Designing a nanobody against a bacterial BIG2 domain-containing protein

A methionine lies on one strand of this target, offering a flexible, greasy side chain among threonines and acidic residues. The target is a bacterial BIG2 domain-containing protein, and the binder is a 114-residue nanobody. Every structure and binding effect described here is computed, and none is measured.

Target sequence: MRRIRLTALLLLVACDNPMTIPVAMSISISPAELSFTAIGQTASVIATVKDQNGAPMAAMIEWMTTDESVASISSEGPVSSITVTSAGTGTATIVASSHPVAVSAAVTVVQDSGATTTLPSADRG

Starting nanobody, numbered sequentially rather than by an antibody scheme: QVQLVESGGGLVQAEGSLRLSCLVSGDIFSISLLGWYRQAPGKQREFVARISSSGRTRYADSVRGRFTISKDNSKKTLYLQMGSLQPEDTAVYYCRLLHEEDYWGQGTQVTVSS

Backbone model:
Amino acid sequence: MRRIRLTALLLLVACDNPMTIPVAMSISISPAELSFTAIGQTASVIATVKDQNGAPMAAMIEWMTTDESVASISSEGPVSSITVTSAGTGTATIVASSHPVAVSAAVTVVQDSGATTTLPSADRG
Amino acid sequence: QVQLVESGGGLVQAEGSLRLSCLVSGDIFSISLLGWYRQAPGKQREFVARISSSGRTRYADSVRGRFTISKDNSKKTLYLQMGSLQPEDTAVYYCRLLHEEDYWGQGTQVTVSS
């Protein structure tokens, strides 16, 4: 009967230190891949920083693109969400960084030849 | 693995010039975002200049017009030409490479005497 109290005492060993400051331990990015089929398309990208306890935390996020001629970004930070715009064909990488952690999203931009009419009768034109 | 090796730091008089170099080992040099950052004693690391894979450059306001970033893809070398140096430019200067991961050099000391 009294041994249930010993189990509850073991849980007290994990209590948080009230002086502990959250430290960025990981950063995730969503989506991690962006595929554009035309120039001028947009997509939202979100980065989430987690602390040493796995909890989401507020952090200053720096956003960068490896090639603005392929993929441009709406902000360099400190926001957690940006808009990526396809600026030209090719590949680029979007990096979200909150020192000391960083993560990236791959961007591929291709250019379709405009309207892809699939109606055989329409080619009378 | 990617390694970044800075060189060209040293002691220079105010109004002087200095050229920093960063030699990068690895095949991702030409497709990466490259940059220079600096950290003065007692201050946080701050952005100085960056150059995109397509060659577009950006500068911190404090160095615009005095510093020039450039690169040589064939030598896998990033450069920072620093002119009109002032004592407040005294710092450790770091080379940075961004692609899928974030790489930093060990830094080179620049000291500007008044």
């Amino acid at each position: 009967m009294r041994r249930i109290r010993l189990t509850a005492l073991l849980l007290l060993v994990a209590c948080d230190n009230p002086m502990t400051i959250p430290v960025a331990m990981s950063i995730s990015i969503s989506p991690a891949e962006l595929s554009f089929t035309a120039i001028g398309q947009t997509a939202s990208v979100i980065a989430t920083v987690k602390d040493q306890n796995g909890a989401p935390m507020a952090a200053m996020i720096e956003w960068m693109t490896t090639d603005e001629s392929v993929a441009s970004i709406s902000s360099e930070g400190p926001v957690s969400s940006i808009t990526v715009t396809s600026a030209g064909t090719g590949t680029a990488t979007i990096v979200a960084s909150s020192h000391p952690v960083a993560v990236s999203a791959a961007v591929t931009v291709v250019q379709d030849s405009g309207a892809t009419t699939t109606l055989p009768s329409a080619d009378r034109g | 693995q990617v390694q970044l090796v800075e060189s060209g730091g040293g002691l220079v008089q105010a109004e002087g010039s200095l050229r920093l170099s960063c030699l990068v080992s690895g095949d991702i040099f030409s497709i990466s975002l490259l940059g220079w950052y600096r950290q003065a004693p007692g201050k946080q690391r701050e952005f100085v200049a960056r150059i995109s894979s397509s060659g577009r450059t950006r500068y911190a306001d404090s160095v615009r017009g005095r510093f020039t970033i450039s690169k040589d893809n064939s030598k896998k070398t990033l450069y920072l030409q620093m002119g009109s140096l002032q004592p407040e430019d005294t710092a450790v200067y770091y080379c940075r490479l961004l692609h899928e991961e974030d790489y930093w050099g060990q830094g080179t000391q620049v000291t500007v005497s008044s």

That methionine is the target's Met64. In the starting model, binder Leu33 in CDR1 rests against it and Thr66, while Leu98 in CDR3 rests against it and Val95. Binder arginines form salt bridges around this patch: Arg50 and Arg58 with Glu76, Arg56 with Glu68, and Arg96 with Glu62. Binder Ser53 and Ser54 hydrogen-bond to target Thr66 and Asp67, respectively. Each step substitutes residues in the incumbent, the best binder so far.

Step 1. Do Ser53 to Asp in CDR2 and Asp102 to Glu in CDR3 weaken the interaction? Result: Yes, the predicted interaction is far weaker. Ser53 hydrogen-bonds to the backbone of target Thr66, and Asp102 grazes target Ser97 and Ala102, but the variant cannot be placed reliably. A new carboxylate near an acidic loop may be unwelcome, though either substitution could be responsible.

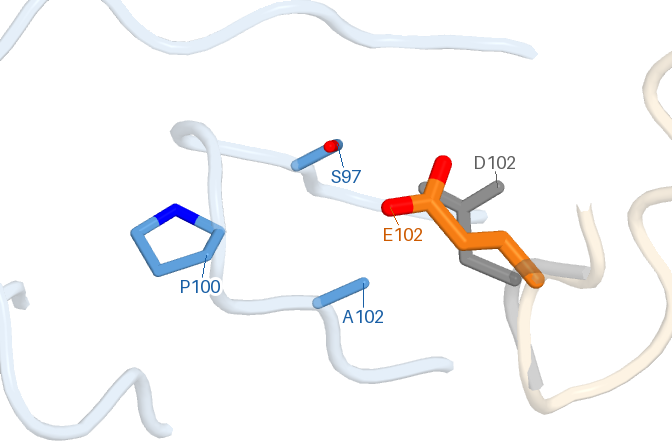
Asp102 to Glu, overlaid on the earlier pose near target Ser97, Pro100 and Ala102, with the old side chain gray, the new one orange and target residues blue. These views use one predicted model apiece and draw its polar contacts as dashes; only those that persist from model to model count as bonds in the text.

Step 2. Is the variant with Leu33 to Met and Ser53 to Asn worse at binding than the incumbent? Result: Yes, it is predicted to be far worse. The model finds no dependable arrangement to replace the packing of Leu33 and the hydrogen bonding of Ser53. Both substitutions keep the general character of the side chain, so shape may matter.

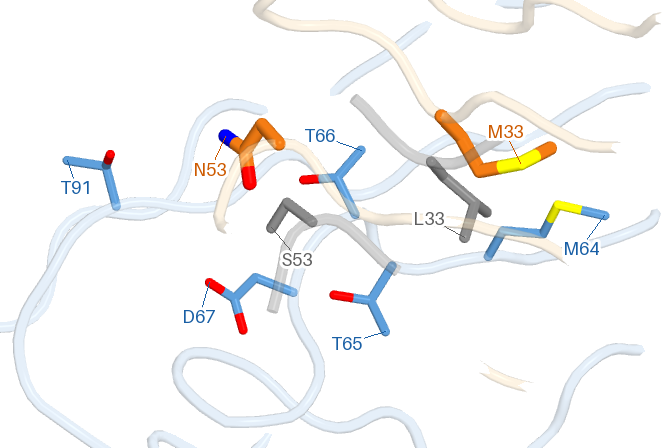
Leu33 to Met and Ser53 to Asn, with target Met64, Thr65, Thr66 and Asp67.

Step 3. Does Leu33 to Met alone make a better binder? Result: No, a much worse one by prediction. The pose is again uncertain, so this substitution suffices without any change at Ser53. Branched leucine probably fits against target Met64 and Thr66 in a way that the longer, floppier methionine does not.

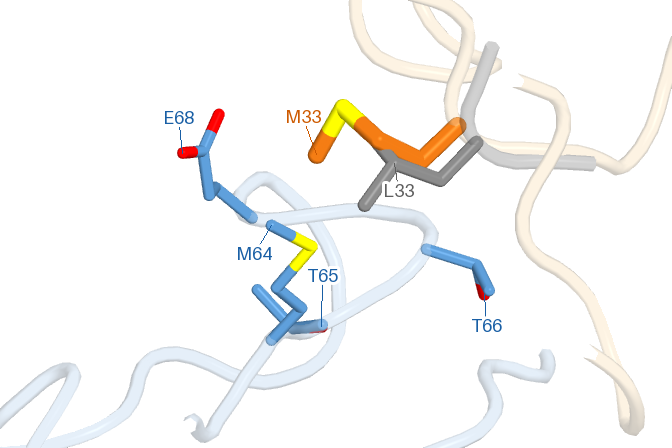
Leu33 to Met, with target Met64, Thr65, Thr66 and Glu68.

Step 4. Can Glu100 to Asp in CDR3 be regarded as beneficial for engaging the target? Result: No, it is computed to be inconsequential. Both side chains only brush target Ser104, so shortening this one while keeping its charge changes little. The incumbent keeps Glu100.

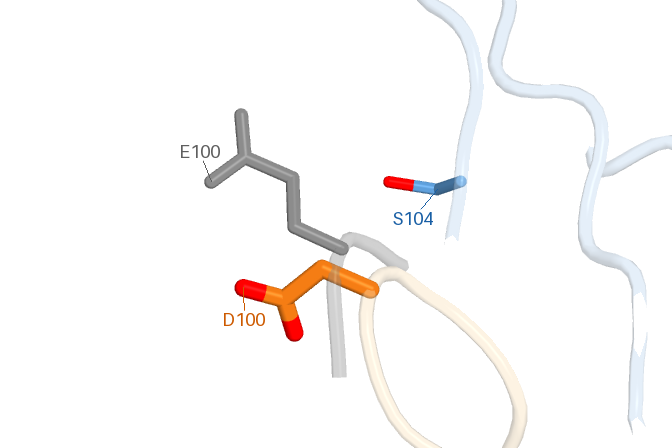
Glu100 to Asp, with target Ser104.

Step 5. Does Leu33 to Gln weaken the interaction? Result: Yes, the modelled interaction weakens greatly, and no trustworthy pose emerges. A polar amide is a poor substitute for hydrocarbon against target Met64. Since nonpolar methionine also loses here, the common explanation may be the loss of leucine's branched shape.

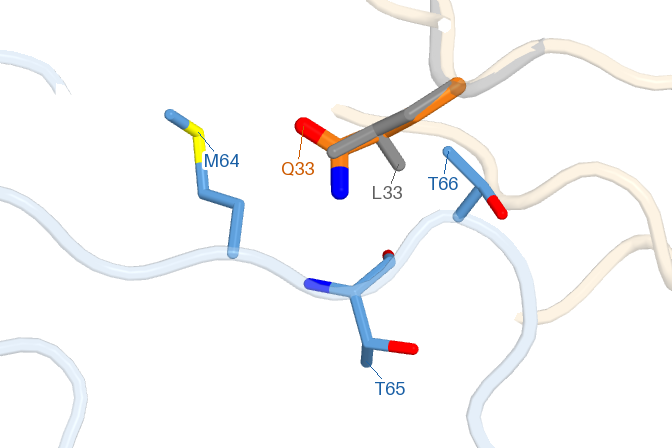
Leu33 to Gln, overlaid on the earlier pose with target Met64, Thr65 and Thr66.

Step 6. Is the Glu101 to Gln variant worse at binding than the incumbent? Result: No, it is predicted to be better. In CDR3, Glu101 has no lasting contact, whereas Gln101 hydrogen-bonds to the backbone of target Ala102. An amide can donate a hydrogen bond where a carboxylate cannot, and shedding negative charge may also suit this acidic target. This variant becomes the incumbent.

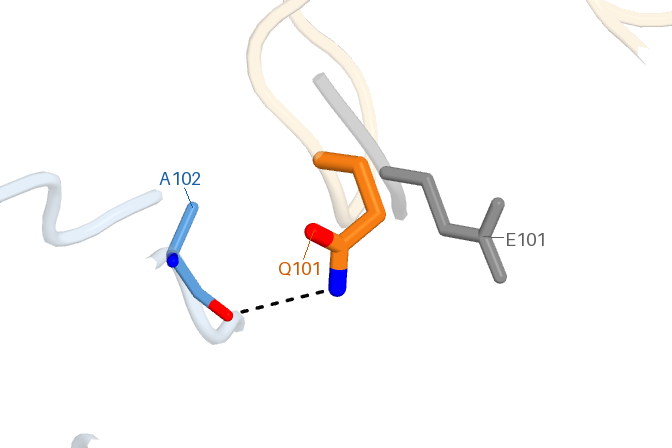
Glu101 to Gln, with target Ala102.

Step 7. Do Arg50 to Lys in CDR2 and Asp102 to Glu make a better binder? Result: No, the prediction is for a far worse one, with no settled pose. In the incumbent, Arg50 lies against target Met64 and pairs with Glu76, while Asp102 hydrogen-bonds to target Ser97, close to the like charge of Glu62. Both charges survive, which suggests that geometry matters at one or both positions.

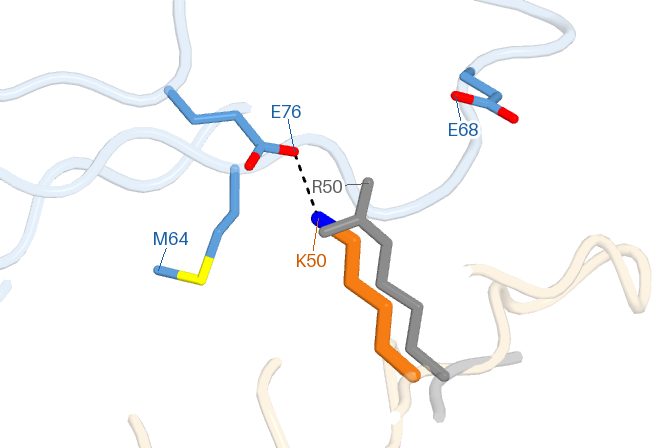
Arg50 to Lys, with target Met64, Glu68 and Glu76.

Step 8. Can Arg58 to Asn in CDR2, with Arg96 to Asn in CDR3, be regarded as beneficial? Result: No, the pair is computed to be highly detrimental. These arginines form salt bridges with target Glu76 and Glu62, respectively, and without them the binder's placement is unresolved. Short, neutral asparagine supplies neither their reach nor their charge, but the individual costs are unknown.

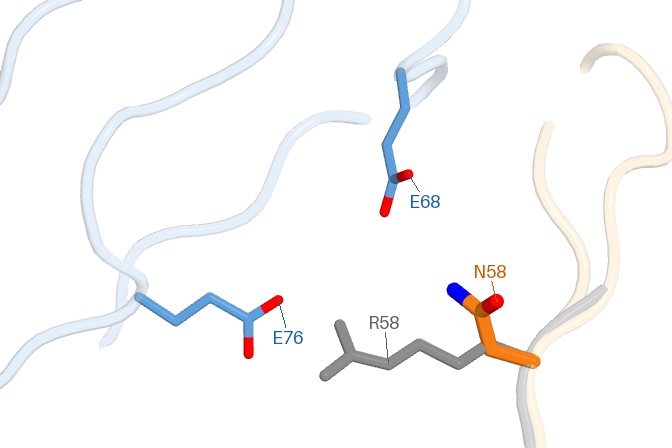
Arg58 to Asn, overlaid on the earlier pose with target Glu68 and Glu76.

Step 9. Do Ser52 to Ala and Arg56 to His, both in CDR2, weaken the interaction? Result: No, the predicted interaction tightens. Ser52 only skims target Thr66 and Asp67, whereas Ala52 settles against Thr66. Arg56, by now resting on target Ser69, gives way to a histidine that lies against Asp67 and hydrogen-bonds to it and to the Thr66 backbone.

The whole pose shifts. Binder Arg50 trades its Glu76 salt bridge for a hydrogen bond to the target's Thr65 backbone, binder Asp102 gains packing and a backbone hydrogen bond with target His99, and binder Ser53 loses its bonds to Thr66 and Asp67. Compact side chains may let CDR2 sit more snugly, though neither substitution can take sole credit. Both join Gln101 in the incumbent.

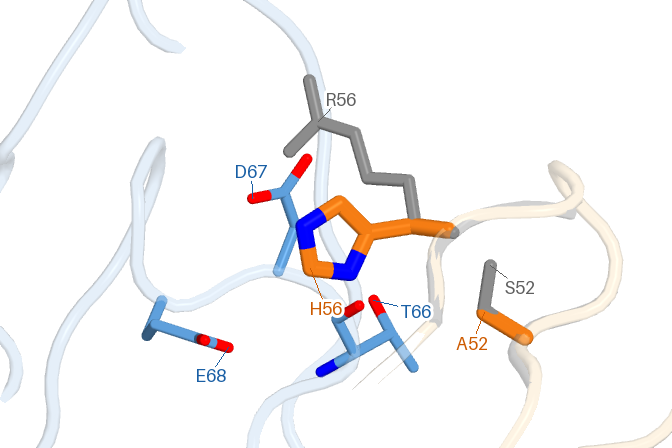
Arg56 to His and Ser52 to Ala, with the old binder overlaid on the new pose beside target Thr66, Asp67 and Glu68.

Step 10. Is the variant with His56 to Phe and Glu100 to Gln worse at binding than the incumbent? Result: Yes, it is predicted to be worse. Phe56 lies against target Asp67 and Glu68 but has no ring nitrogens to make histidine's hydrogen bonds. Binder Arg50 also loses its bond to Thr65, although Arg58 gains a salt bridge with Glu68. Residue 100 just grazes target Ala102 either way, so position 56 is the likelier cause.

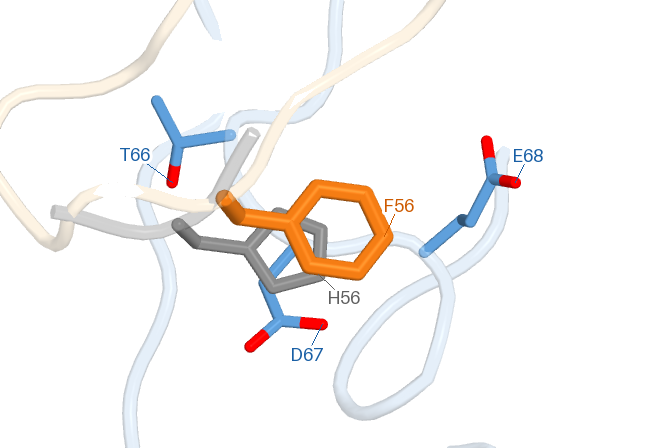
His56 to Phe, with target Thr66, Asp67 and Glu68.

Step 11. Does Arg50 to Trp make a better binder? Result: No, a far worse one in the model, which cannot place it with confidence. Arginine leans on target Met64 while hydrogen-bonding to the Thr65 backbone. A rigid indole probably cannot do both jobs in that space.

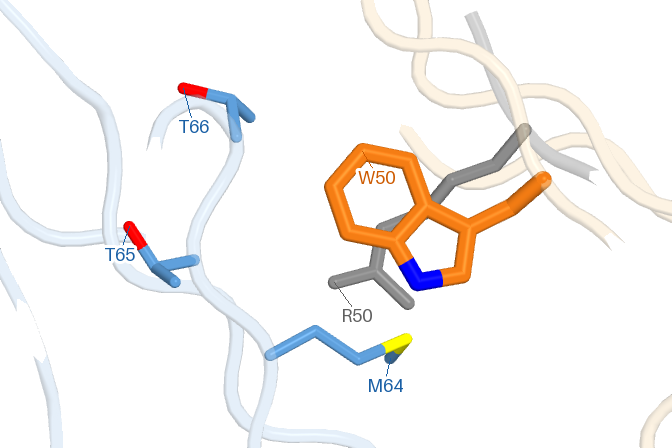
Arg50 to Trp, with target Met64, Thr65 and Thr66.

Step 12. Can Arg50 to Tyr be regarded as beneficial? Result: No, it is predicted to be strongly detrimental, again without a credible pose. Tyrosine offers a packing surface and a hydrogen-bond donor, but apparently not where target Met64 and Thr65 need them. It also gives up the positive charge.

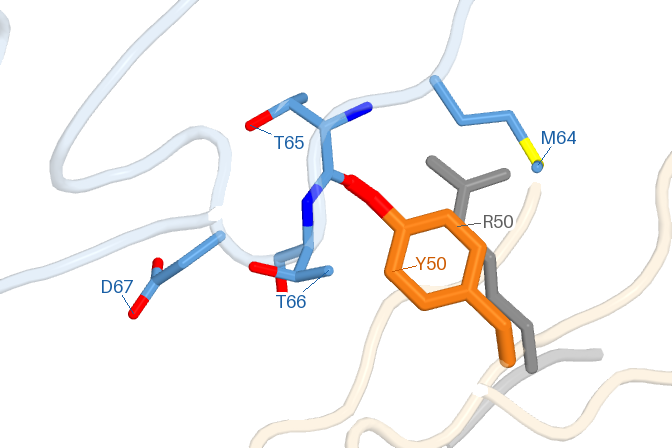
Arg50 to Tyr, with target Met64, Thr65, Thr66 and Asp67.

Step 13. Do Arg50 to Leu and Gln101 to Trp weaken the interaction? Result: Yes, the computed interaction is much weaker. Leu50 makes only glancing contact with target Met64, Thr65 and Thr66, and binder Asp102 stops packing against His99. Trp101 does lie against target Pro100 and Val101, where Gln101 by now only brushes Pro100 and Ala102. Binder Leu33 also reaches Val95, and Arg58 bonds to Thr65 and Glu68. These additions evidently do not compensate, and losing Arg50 is the likelier culprit.

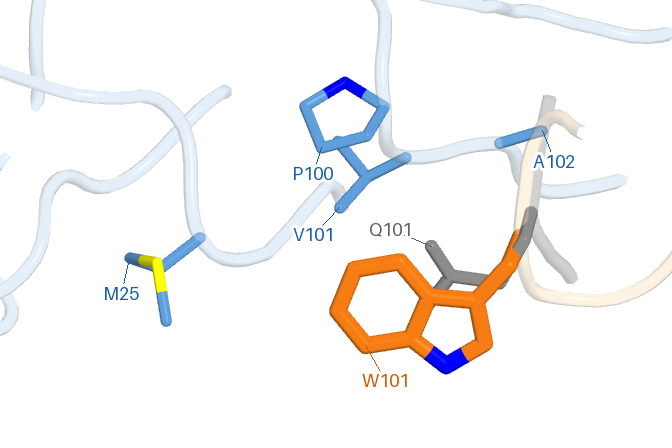
Gln101 to Trp, with target Met25, Pro100, Val101 and Ala102.

Step 14. Is the His56 to Pro variant worse at binding than the incumbent? Result: Yes, far worse by prediction. Proline loses the hydrogen bonds to target Thr66 and Asp67 and merely skims Glu68. The pose shifts, restoring the earlier Glu76 salt bridge of binder Arg50 and the hydrogen bonds of Ser53. Meanwhile Arg50 lets go of target Thr65, Ala52 of Thr66, and Asp102 of Ser97. This suggests that histidine helps hold the newer arrangement.

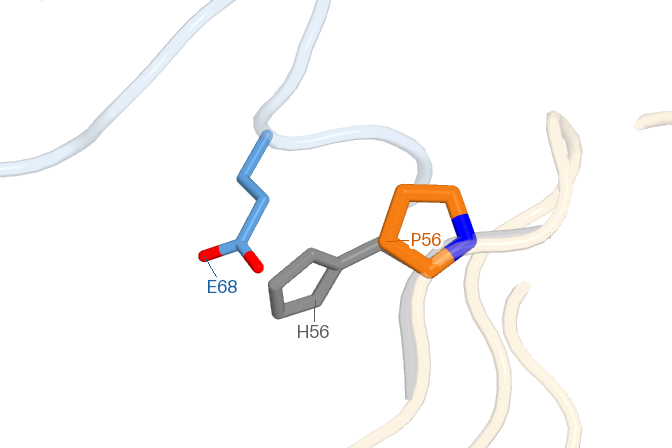
His56 to Pro, with the old binder overlaid on the new pose beside target Glu68.

Step 15. Does Leu98 to Tyr make a better binder? Result: No, the model predicts a much worse one. Leucine covers target Met64, whereas tyrosine lies against Val95 and hydrogen-bonds to Ser104. Binder Tyr37, Arg58 and Arg96 gain contacts with Glu62, Glu68 and Met64, respectively, but Arg50 loses its hydrogen bond to Thr65, and Asp102 its bonds to Ser97 and His99. The larger ring seems to unsettle the surrounding fit.

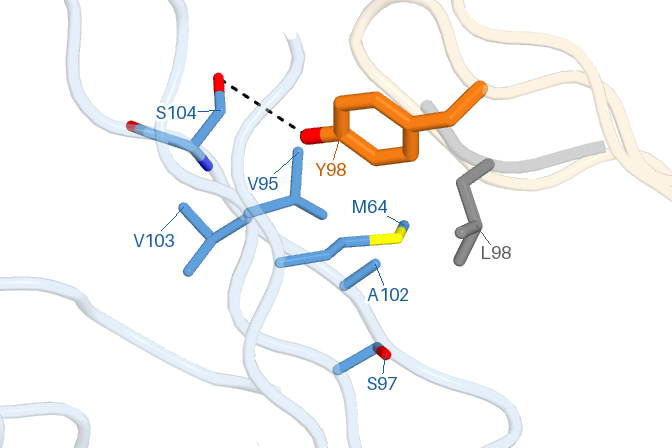
Leu98 to Tyr, with target Met64, Val95, Ser97 and Ser104.

Step 16. Can Arg50 to Phe with Asp102 to Glu be regarded as beneficial? Result: No, the pair is predicted to be very detrimental and leaves the pose in doubt. Phenylalanine cannot make arginine's bond to target Thr65. Asp102 hydrogen-bonds to target Ser97, His99 and Pro100, partly through backbone atoms, and nestles against the latter two. Extra length might disturb that fit, but this pair cannot show it.

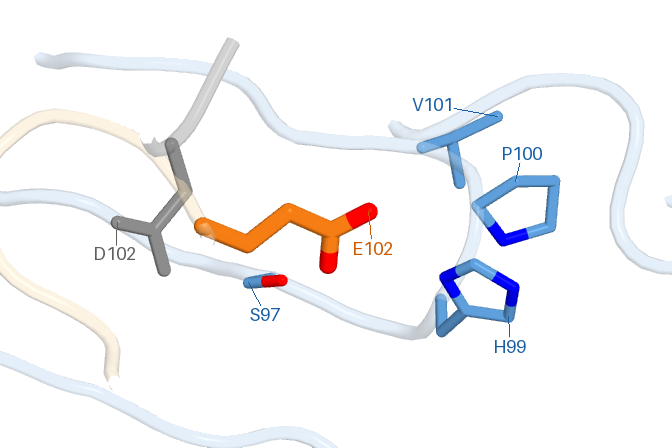
Asp102 to Glu, with target Ser97, His99, Pro100 and Val101.

Step 17. Do Arg58 to His and Leu98 to Phe weaken the interaction? Result: Yes, severely in the prediction, with no reliable placement. Histidine is shorter than arginine and mostly neutral, making it a poor partner for target Glu76. Phenylalanine may crowd the place where leucine meets Met64. Either could account for the loss.

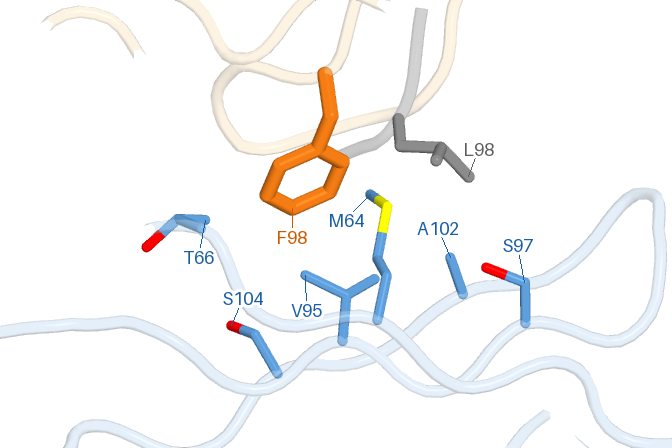
Leu98 to Phe, with target Met64, Thr66, Val95 and Ser97.

Step 18. Is the variant with Arg96 to Phe and Leu98 to Ile worse at binding than the incumbent? Result: Yes, it is computed to be far worse, and its pose is uncertain. Phenylalanine cannot form the salt bridge with target Glu62, and isoleucine moves the branch of the side chain facing Met64. Whether isoleucine alone would be tolerated remains open.

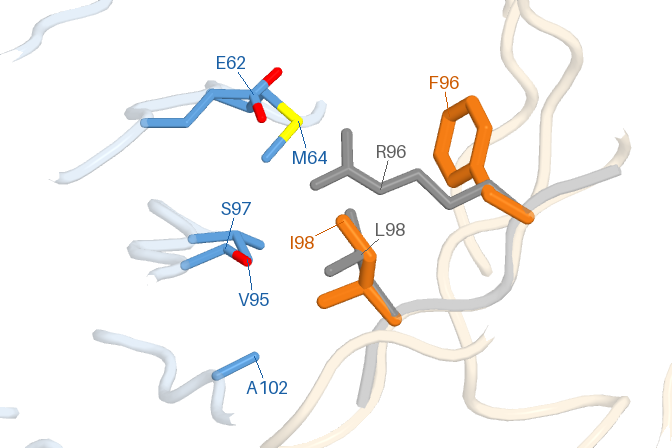
Leu98 to Ile and Arg96 to Phe, overlaid on the earlier pose with target Glu62, Met64 and Val95.

Step 19. Do Arg50 to Ser and Arg96 to Ser make a better binder? Result: No, a far worse one is predicted, with no convincing pose. Serine is probably too short to reproduce the contacts of Arg50 with target Met64 and Thr65, and it has no charge to pair with Glu62 as Arg96 does.

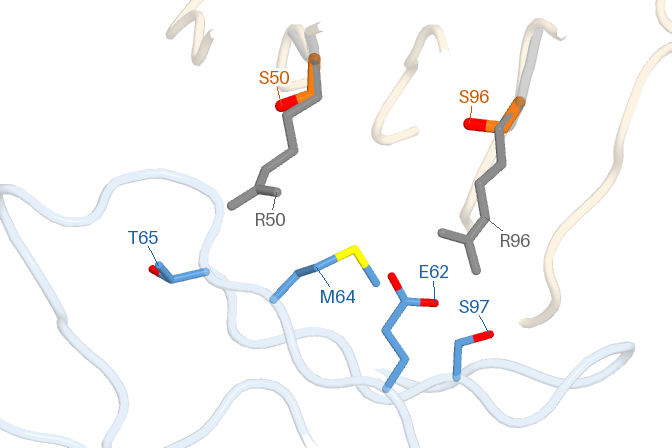
Arg50 to Ser and Arg96 to Ser, overlaid on the earlier pose with target Glu62, Met64 and Thr65.

The best design overall is the incumbent from step 9, carrying Ser52 to Ala, Arg56 to His and Glu101 to Gln. It is predicted to bind far better than the starting nanobody, with moderate confidence in its modelled interface.

Final sequence: QVQLVESGGGLVQAEGSLRLSCLVSGDIFSISLLGWYRQAPGKQREFVARIASSGHTRYADSVRGRFTISKDNSKKTLYLQMGSLQPEDTAVYYCRLLHEQDYWGQGTQVTVSS

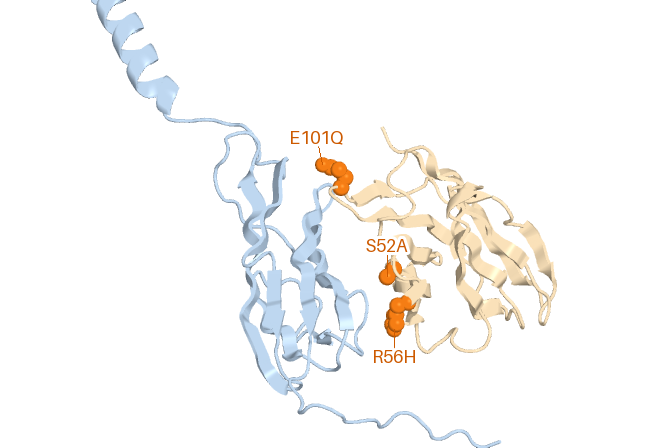
The final complex, with the target pale blue, the binder pale orange and side chains that differ from the start as orange spheres.

What does this target want from a binder? The predictions favor leucines at binder positions 33 and 98 against target Met64, with Arg50 both leaning on that methionine and reaching the Thr65 backbone. Along the target's Thr66 and Asp67, they favor small Ala52 together with His56, a ring that can hydrogen-bond. Neutral glutamine is preferred to glutamate at binder position 101, although its hydrogen bond does not persist in the final model.

Binder Arg58 and Arg96 pair with target Glu76 and Glu62, and binder Asp102 fits against target Ser97, His99 and Pro100. These seem worth keeping, though none is ever changed alone. The predictions argue against unbranched replacements at 33, aromatic rings at 50 or 98, proline at 56, and stripping positive charge from the residues that face the target's glutamates.